Side-chain recognition between a minibinder and a TIGR03792 family protein

The target was a TIGR03792 family protein from Okeania, with the sequence: MIIEWLQFKIEESLKEKFLQKDREIWTSFLALQMGFLKKEVWLDSYRGNEVIIVVYWESREQWKSMSQVLLQETESKFREVLGMENYSLLDSREYEVEVTYPHGPHLLSV

The starting design was an 80-residue minibinder, with the sequence: QNAEERVPLSPRERSLVRRAREAARDYLRGGLDPEEADIIGDAAARHLEELLRRLALPEEELDEIESRLQYIIRRLRAAQ

Modelled complex:
């Protein structure tokens, strides 16, 4: 399992729009990609202008197999909607999950 | 009138868009409320439709999109 970790700086007045458009454009696209497991969006407890996006992939091969054309068009749409001056990628990292220690029952709701 | 107007989607492309909506909605439903899952499904369909209208995708890429959608659907059925 591979984790894609992205750190964004966002104009604080546009944070809500960033989160909405990220959901509508990026999350909707990623949900259809082979190997996509889940996505988390972390809000910084102290820095209101920073957002961390974490994408969980089944494998690096599946993550890197995405169409470059579709990726570029998706990114272009997101930049067009937000305006390139209103957010920036500060850092990008990837992690391999060595081990997961599951805890607690996975019950369907009672 | 508009020089930017595109050729209408083929029957195959329309089917891919419809299945994309359903797959994205159903895949994310487990983590979202029903209304939010529907918004994401609609967004996925609109996004794929826009890509198909703007890009003359070769048959191989359409085959790949279809395979991804089939994979997602099979995974959802296996997960109950």
């Amino acid at each position: 399992m591979i984790i894609e970790w992205l750190q964004f700086k966002i104009e604080e007045s546009l944070k809500e729009k960033f989160l909405q458009k990220d959901r509508e454009i990026w999350t909707s696209f990623l949900a259809l990609q082979m190997g996509f497991l889940k996505k988390e969006v972390w809000l910084d407890s102290y820095r209101g202008n920073e957002v961390i996006i974490v994408v969980y992939w089944e494998s690096r091969e599946q993550w890197k197999s995405m169409s470059q054309v579709l990726l570029q068009e998706t990114e272009s749409k997101f930049r067009e909607v937000l305006g390139m001056e209103n957010y920036s990628l500060l850092d990008s990292r990837e992690y391999e999950v060595e081990v997961t220690y599951p805890h607690g029952p996975h019950l369907l709701s009672v | 009138q508009n020089a930017e107007e595109r050729v209408p989607l083929s029957p195959r492309e329309r089917s891919l868009v419809r299945r994309a909506r359903e797959a994205a909605r159903d895949y994310l439903r487990g983590g979202l409320d029903p209304e939010e899952a529907d918004i994401i499904g609609d967004a996925a369909a609109r996004h794929l439709e826009e890509l198909l209208r703007r890009l003359a995708l070769p048959e191989e890429e359409l085959d790949e999109i279809e395979s991804r959608l089939q994979y997602i659907i099979r995974r959802l059925r296996a997960a109950q």

All structures here were computed, and each outcome reflects a predicted score for the interface, not a measured affinity.

The first variant, A43->R in the binder's second helix, was predicted to impair binding. Alanine had rested against the target's E24, and with arginine the model found no reliable placement for the binder. A neighboring acid was evidently not enough to make a long, positive side chain welcome in this setting. The starting design remained the template, the best design so far and the basis for the next variant.

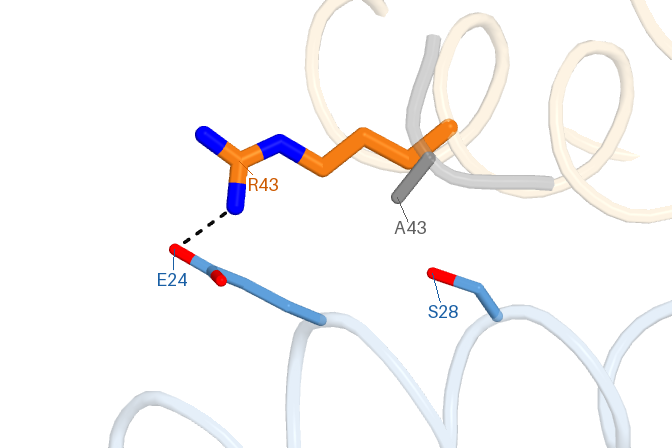
A43->R is shown with the old side chain in gray, the new one in orange, and target residues E24 and S28 in blue. Only one of the repeated predictions is pictured each time, with dashes for its possible hydrogen bonds; the text follows the consensus of the predictions, so the two can differ.

The double mutation A24->S/E50->P was inferior by the score. The binder's A24, in the first helix, had touched the target's L32, while E50, in the second, had formed a salt bridge with the target's K77. The new complex was too uncertain to interpret. Serine brings polarity to a nonpolar contact, and proline both removes the charge and tends to break a helix, so either could have been responsible.

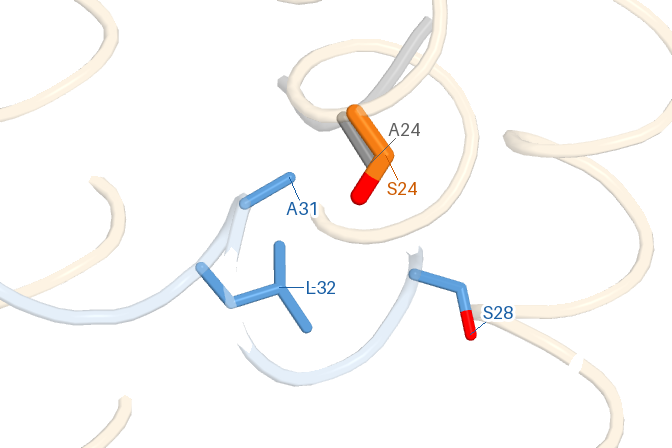
A24->S is shown beside target residues S28, A31 and L32.

With R68->I, in the third helix, the design was less likely to bind, by the model. Arginine had lain against the target's M34 and made hydrogen bonds to its Q33 and to the backbone of its S65. The variant had no dependable binding geometry, plausibly because the short, branched isoleucine offers neither the reach nor the hydrogen-bond donors of arginine.

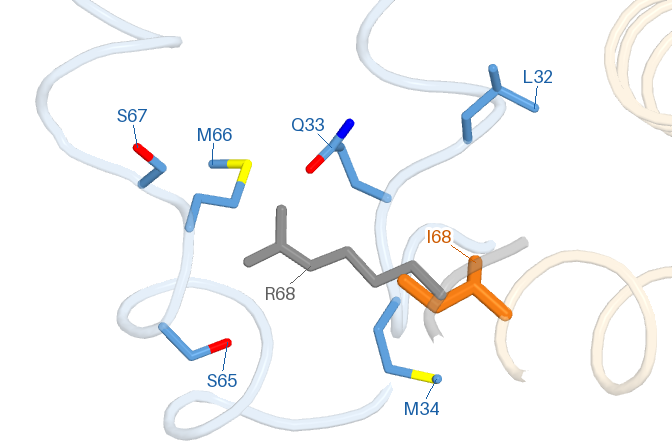
R68->I is shown with the target segments L32 to M34 and S65 to S67.

A20->I, in the first helix, was computed to be unfavorable. Alanine had met the target's L32, ordinarily a suitable partner for isoleucine too, yet no convincing complex emerged. The space there may accommodate little more than a methyl group.

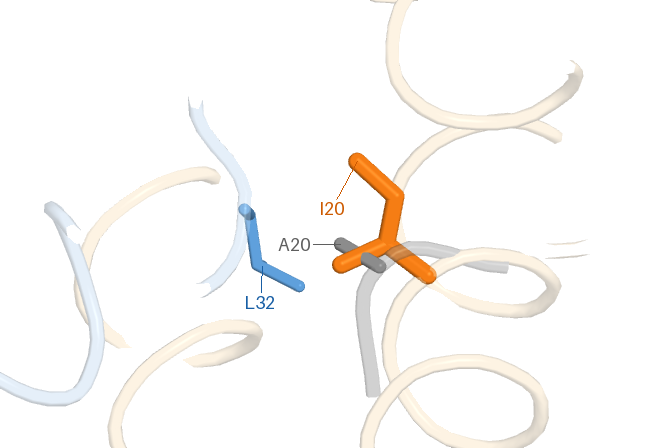
A20->I is shown next to the target's L32.

The charge reversal R54->E, in the second helix, was predicted to impair binding. Arginine had formed a salt bridge with the target's E73. Although the new contacts could not be established, setting one carboxylate opposite another probably turned an attraction into a repulsion.

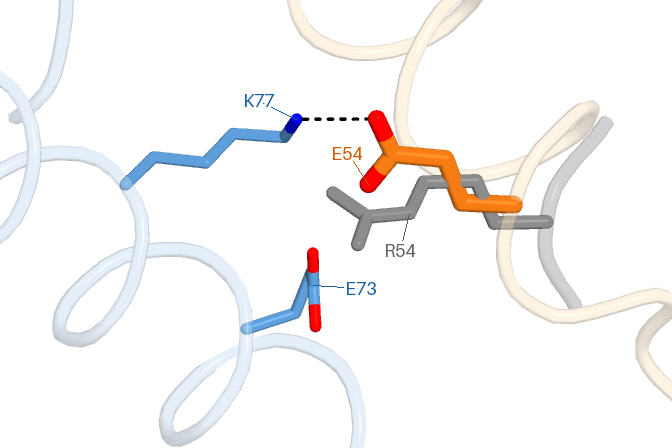
R54->E is shown with target residues E73 and K77.

A43->F left predicted binding about the same and was not retained. Phenylalanine lay against the target's E24, just as alanine had. The position thus had room for a ring, but this charged part of the target apparently gave no reward for the extra nonpolar surface.

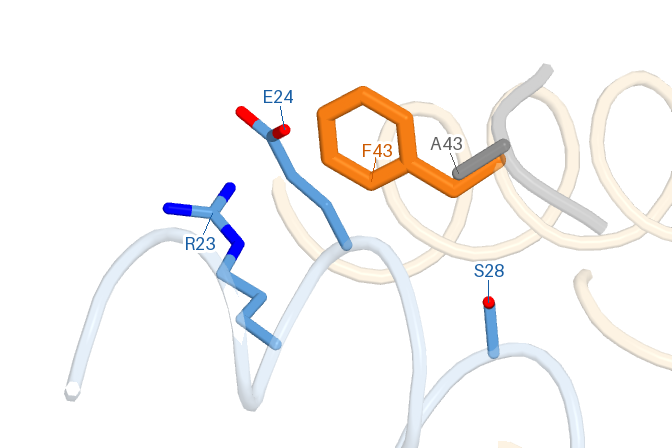
A43->F is shown near target residues R23, E24 and S28.

E64->Q, in the third helix, was superior by the score, and this variant became the template. Neither glutamate nor glutamine kept a steady contact with the target. The mutation removed a negative charge with little change in shape, but the contacts do not explain the gain.

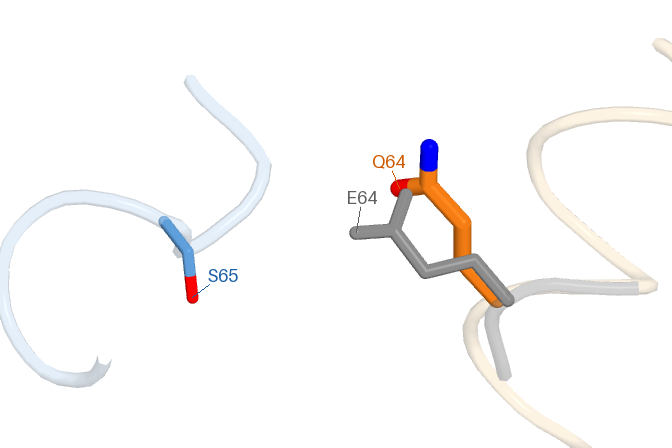
E64->Q is shown with the target's S65.

On the new template, H47->W in the second helix was computed to be unfavorable. Histidine had nestled against the target's F29 and T74 and formed a hydrogen bond to the threonine. With tryptophan the binder could not be placed reliably. Its fused rings may have fitted the site poorly, or held their NH group in the wrong place to preserve that bond.

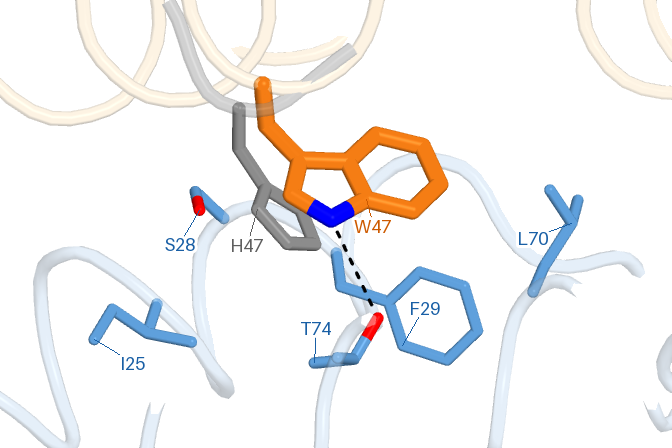
H47->W is shown among target residues I25, S28, F29, L70 and T74.

The combination H47->W/R75->N was less likely to bind than the template, by the model. Besides replacing the histidine, it removed a third-helix arginine that had formed a salt bridge with the target's E58, a pairing that neutral asparagine cannot make. Again the complex was poorly defined. Since tryptophan alone had already been unfavorable, the cost of asparagine could not be judged.

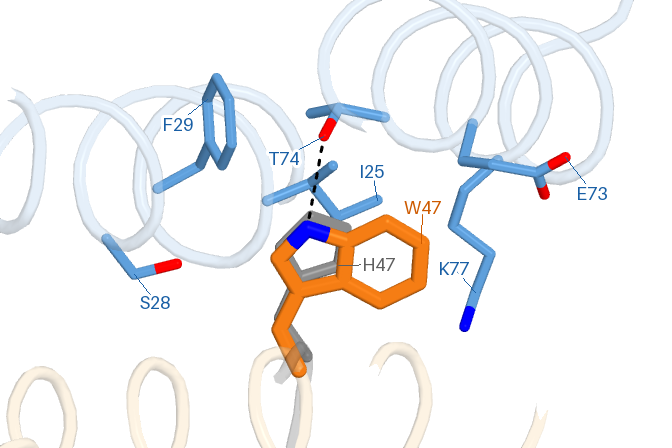
H47->W, one mutation of the pair, is shown with target residues including F29, E73, T74 and K77.

H47->F/E50->Q was inferior by the score. Phenylalanine kept a ring at position 47 but had no polar group for the target's T74, and glutamine gave up the charge that had paired with the target's K77. No trustworthy arrangement was obtained, and the loss of either polar interaction could have mattered.

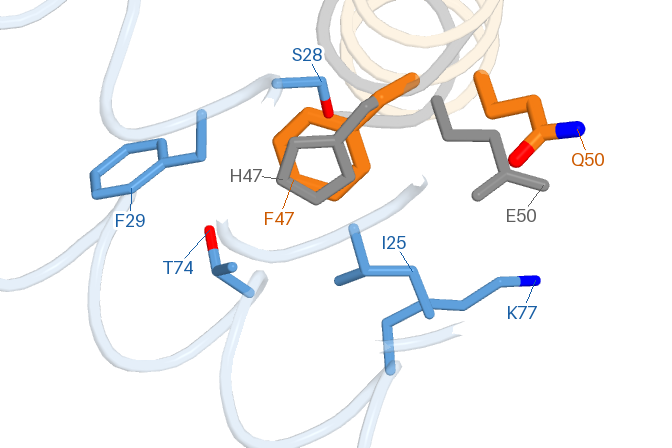
H47->F/E50->Q is shown with target residues I25, S28, F29, T74 and K77.

H47->Y/E50->Y was predicted to improve binding greatly, and both mutations entered the template. The binder's Y47 preserved histidine's contacts with the target's F29 and T74, including the hydrogen bond to T74, and extended to the target's I25 and S28. The binder's Y50 exchanged the salt bridge for packing against the target's E73 and K77 and a hydrogen bond to E73. Elsewhere, the binder's A20 and A44 gained contact with the target's L32, while its L28, I40 and A43 lost their packing against the target's A31, R23 and E24, respectively.

Tyrosine probably suited this surface because its ring can cover nonpolar atoms, including the carbon chains of glutamate and lysine, while its hydroxyl takes a polar partner. That would fit the poorer results with tryptophan and phenylalanine at position 47, neither of which has a hydroxyl. The two tyrosines arrived together, however, so neither could be credited alone.

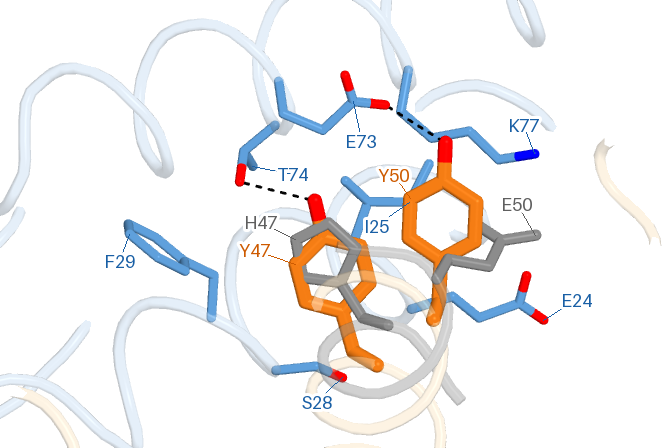
H47->Y/E50->Y is shown with target residues including I25, S28, F29, E73, T74 and K77.

Y71->F, in the third helix, was computed to be roughly neutral, and the template kept its tyrosine. Phenylalanine still lay against the target's M34 but lost the hydrogen bonds to its E58 and Q62. Here the hydroxyl seemed dispensable, perhaps because water could satisfy those partners equally well.

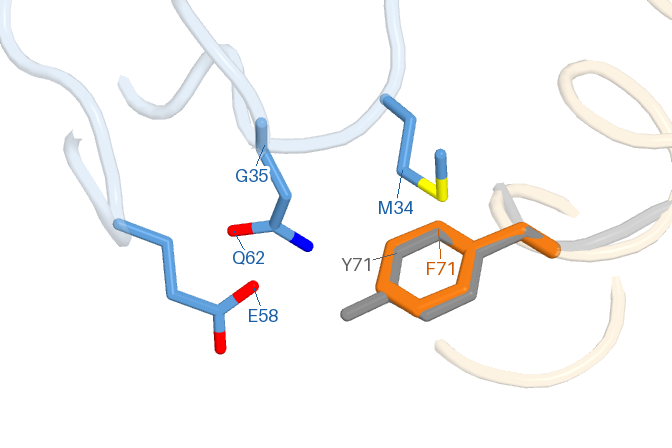
Y71->F is shown with target residues M34, G35, E58 and Q62.

By the model, Y50->E/Y71->E made the design far less likely to bind. Glutamate at position 50 restored the salt bridge to the target's K77, at the expense of the ring's packing and its hydrogen bond to the target's E73. Glutamate at position 71 still touched the target's M34 but no longer bonded to its E58 or Q62. The binder's L51 also parted from the target's F29. Each mutation put an acid where a ring had been, near an acidic target residue, so lost packing and repulsion were plausible at both sites.

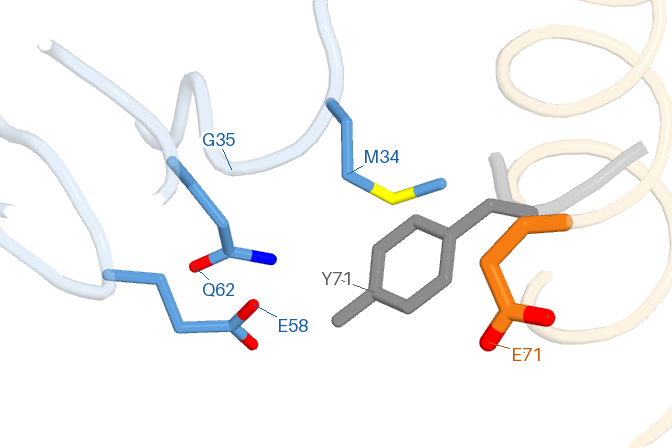
Y71->E, one mutation of the pair, is shown with target residues M34, G35, E58 and Q62.

L57->Y, in the loop between the second and third helices, was far inferior by the score. Leucine had made a hydrophobic contact with the target's L70, and the variant could not be positioned with any certainty. A longer, rigid side chain with a polar tip may have been too much for this corner of the interface.

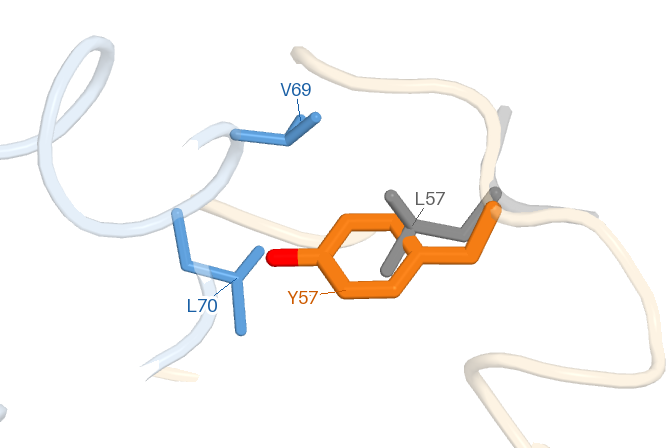
L57->Y is shown near target residues V69 and L70, with the variant laid onto the template's pose.

The conservative mutation R75->K made little difference to the score and was not carried forward. Lysine maintained the salt bridge to the target's E58, though without arginine's additional packing against it. The positive charge appeared to matter more than the group that carried it.

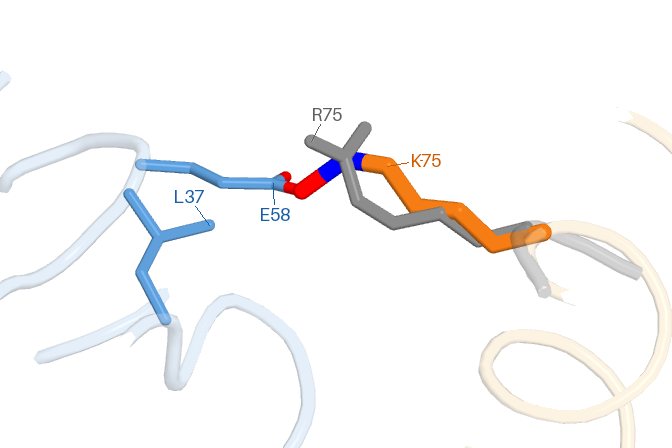
R75->K is shown with target residues L37 and E58.

L55->V, late in the second helix, was computed to be strongly unfavorable. Leucine had touched the target's E73. Valine touched both E73 and V69 on the target, and the binder's L48 gained contact with the target's L32. However, the binder's A20, Y50 and I65 lost their packing against the target's L32, E73 and L70, respectively. The shorter, beta-branched valine, which is also less suited to a helix, may have shifted the seating of all three helices.

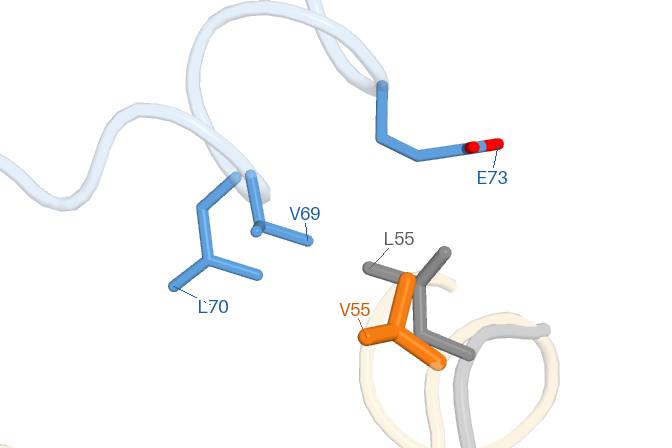
L55->V is shown with target residues V69, L70 and E73.

A43->R, now made on the template carrying Q64, Y47 and Y50, was predicted to improve binding and was retained. In this background alanine only grazed the target's S28. Arginine lay close to the target's R23, a pairing of like charges that does not explain the gain. The binder's L28, however, acquired contacts with the target's A31 and F36, which suggested an indirect benefit through the first helix. The same mutation had been unfavorable in the starting design, so its effect depended on the rest of the binder.

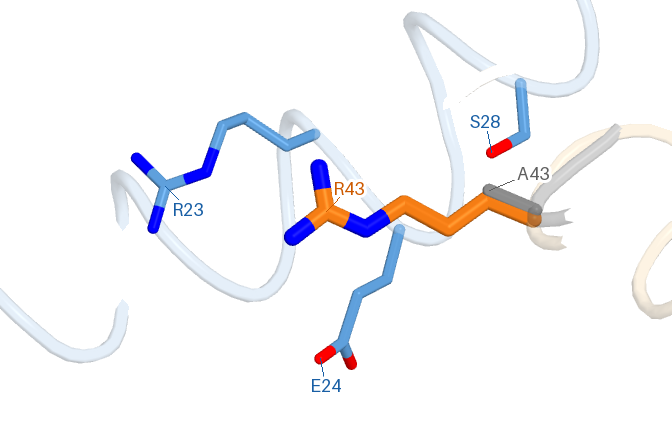
A43->R is shown with target residues R23, E24 and S28.

The variant R54->Y/L69->V was much less likely to bind, by the model. The binder's R54 had both leaned on the target's E73 and formed a salt bridge with it, and L69, in the third helix, had reached the target's L32. The altered contacts could not be resolved. Tyrosine lacks the charge and valine has less reach, and either change may have caused the decline.

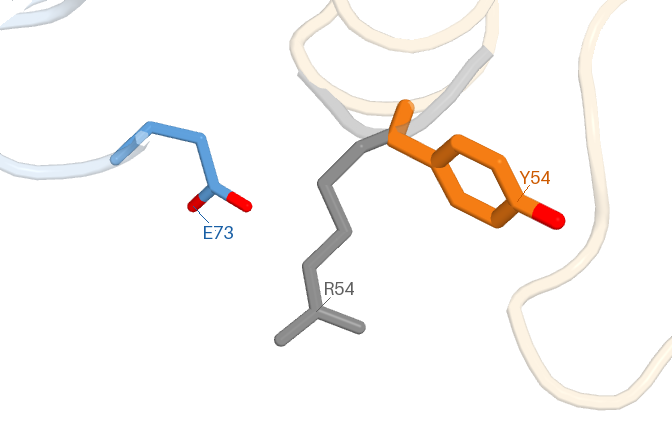
R54->Y, one mutation of the pair, is shown beside the target's E73.

E36->F, early in the second helix, was predicted to impair binding severely. Neither side chain made a lasting contact with the target in this background. Even so, the binder's Y27 lost both its packing against the target's F36 and its hydrogen bond to that residue's backbone, and the binder's L28 separated from the target's A31. The effect was probably transmitted through the first helix, although the contacts did not show how.

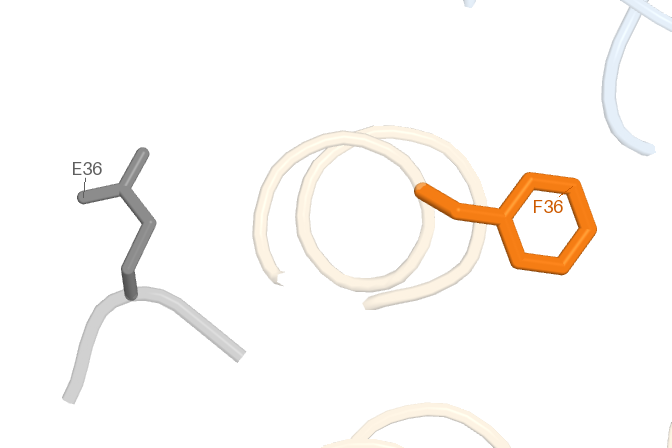
E36->F is shown with the template laid onto the variant's pose and no target residue close enough to be drawn.

The best design overall carried A43->R/H47->Y/E50->Y/E64->Q. It was far superior to the starting design by the score, and its interface was predicted with confidence. Its sequence was: QNAEERVPLSPRERSLVRRAREAARDYLRGGLDPEEADIIGDRAARYLEYLLRRLALPEEELDQIESRLQYIIRRLRAAQ

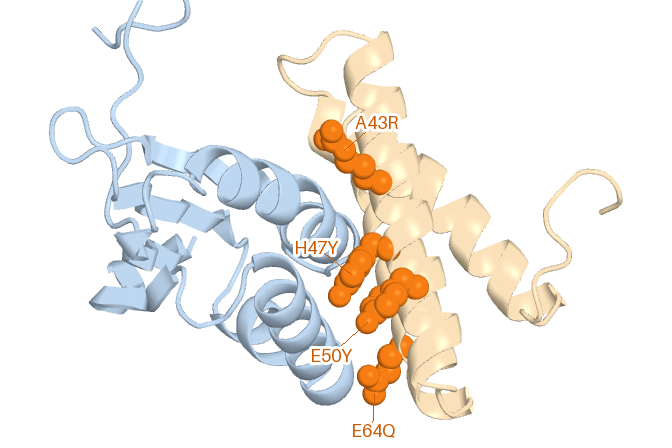
The whole final complex is shown with the target in pale blue, the binder in pale orange, and the side chains that differ from the start as orange spheres.

Taken together, the predictions favored a binder whose second helix presented rings with polar tips: Y47 against the target's I25, S28, F29 and T74, together with Y50 against its E73 and K77. Around them they favored nonpolar side chains of closely matched size, with alanine at position 20 facing the target's L32 and leucines at 55 and 57 facing its E73 and L70. The binder's A44, L69 and I72 also surrounded the target's L32, and its Y27 and L28 held the target's F36, although none of these five was mutated alone.

Among the remaining contacts, the predictions favored arginine at position 54 for the target's E73, arginine at 68 for its M34 and S65 backbone, either arginine or lysine at 75 for its E58, and either tyrosine or phenylalanine at 71 for its M34. The binder's Q64 and, once the tyrosines were present, R43 helped without any clearly attractive contact of their own. The model disfavored tryptophan at 47, added bulk at 20 or 57, valine at 55, phenylalanine at 36, the variant that put proline in the second helix, and variants that set acidic side chains opposite the target's E73 or E58.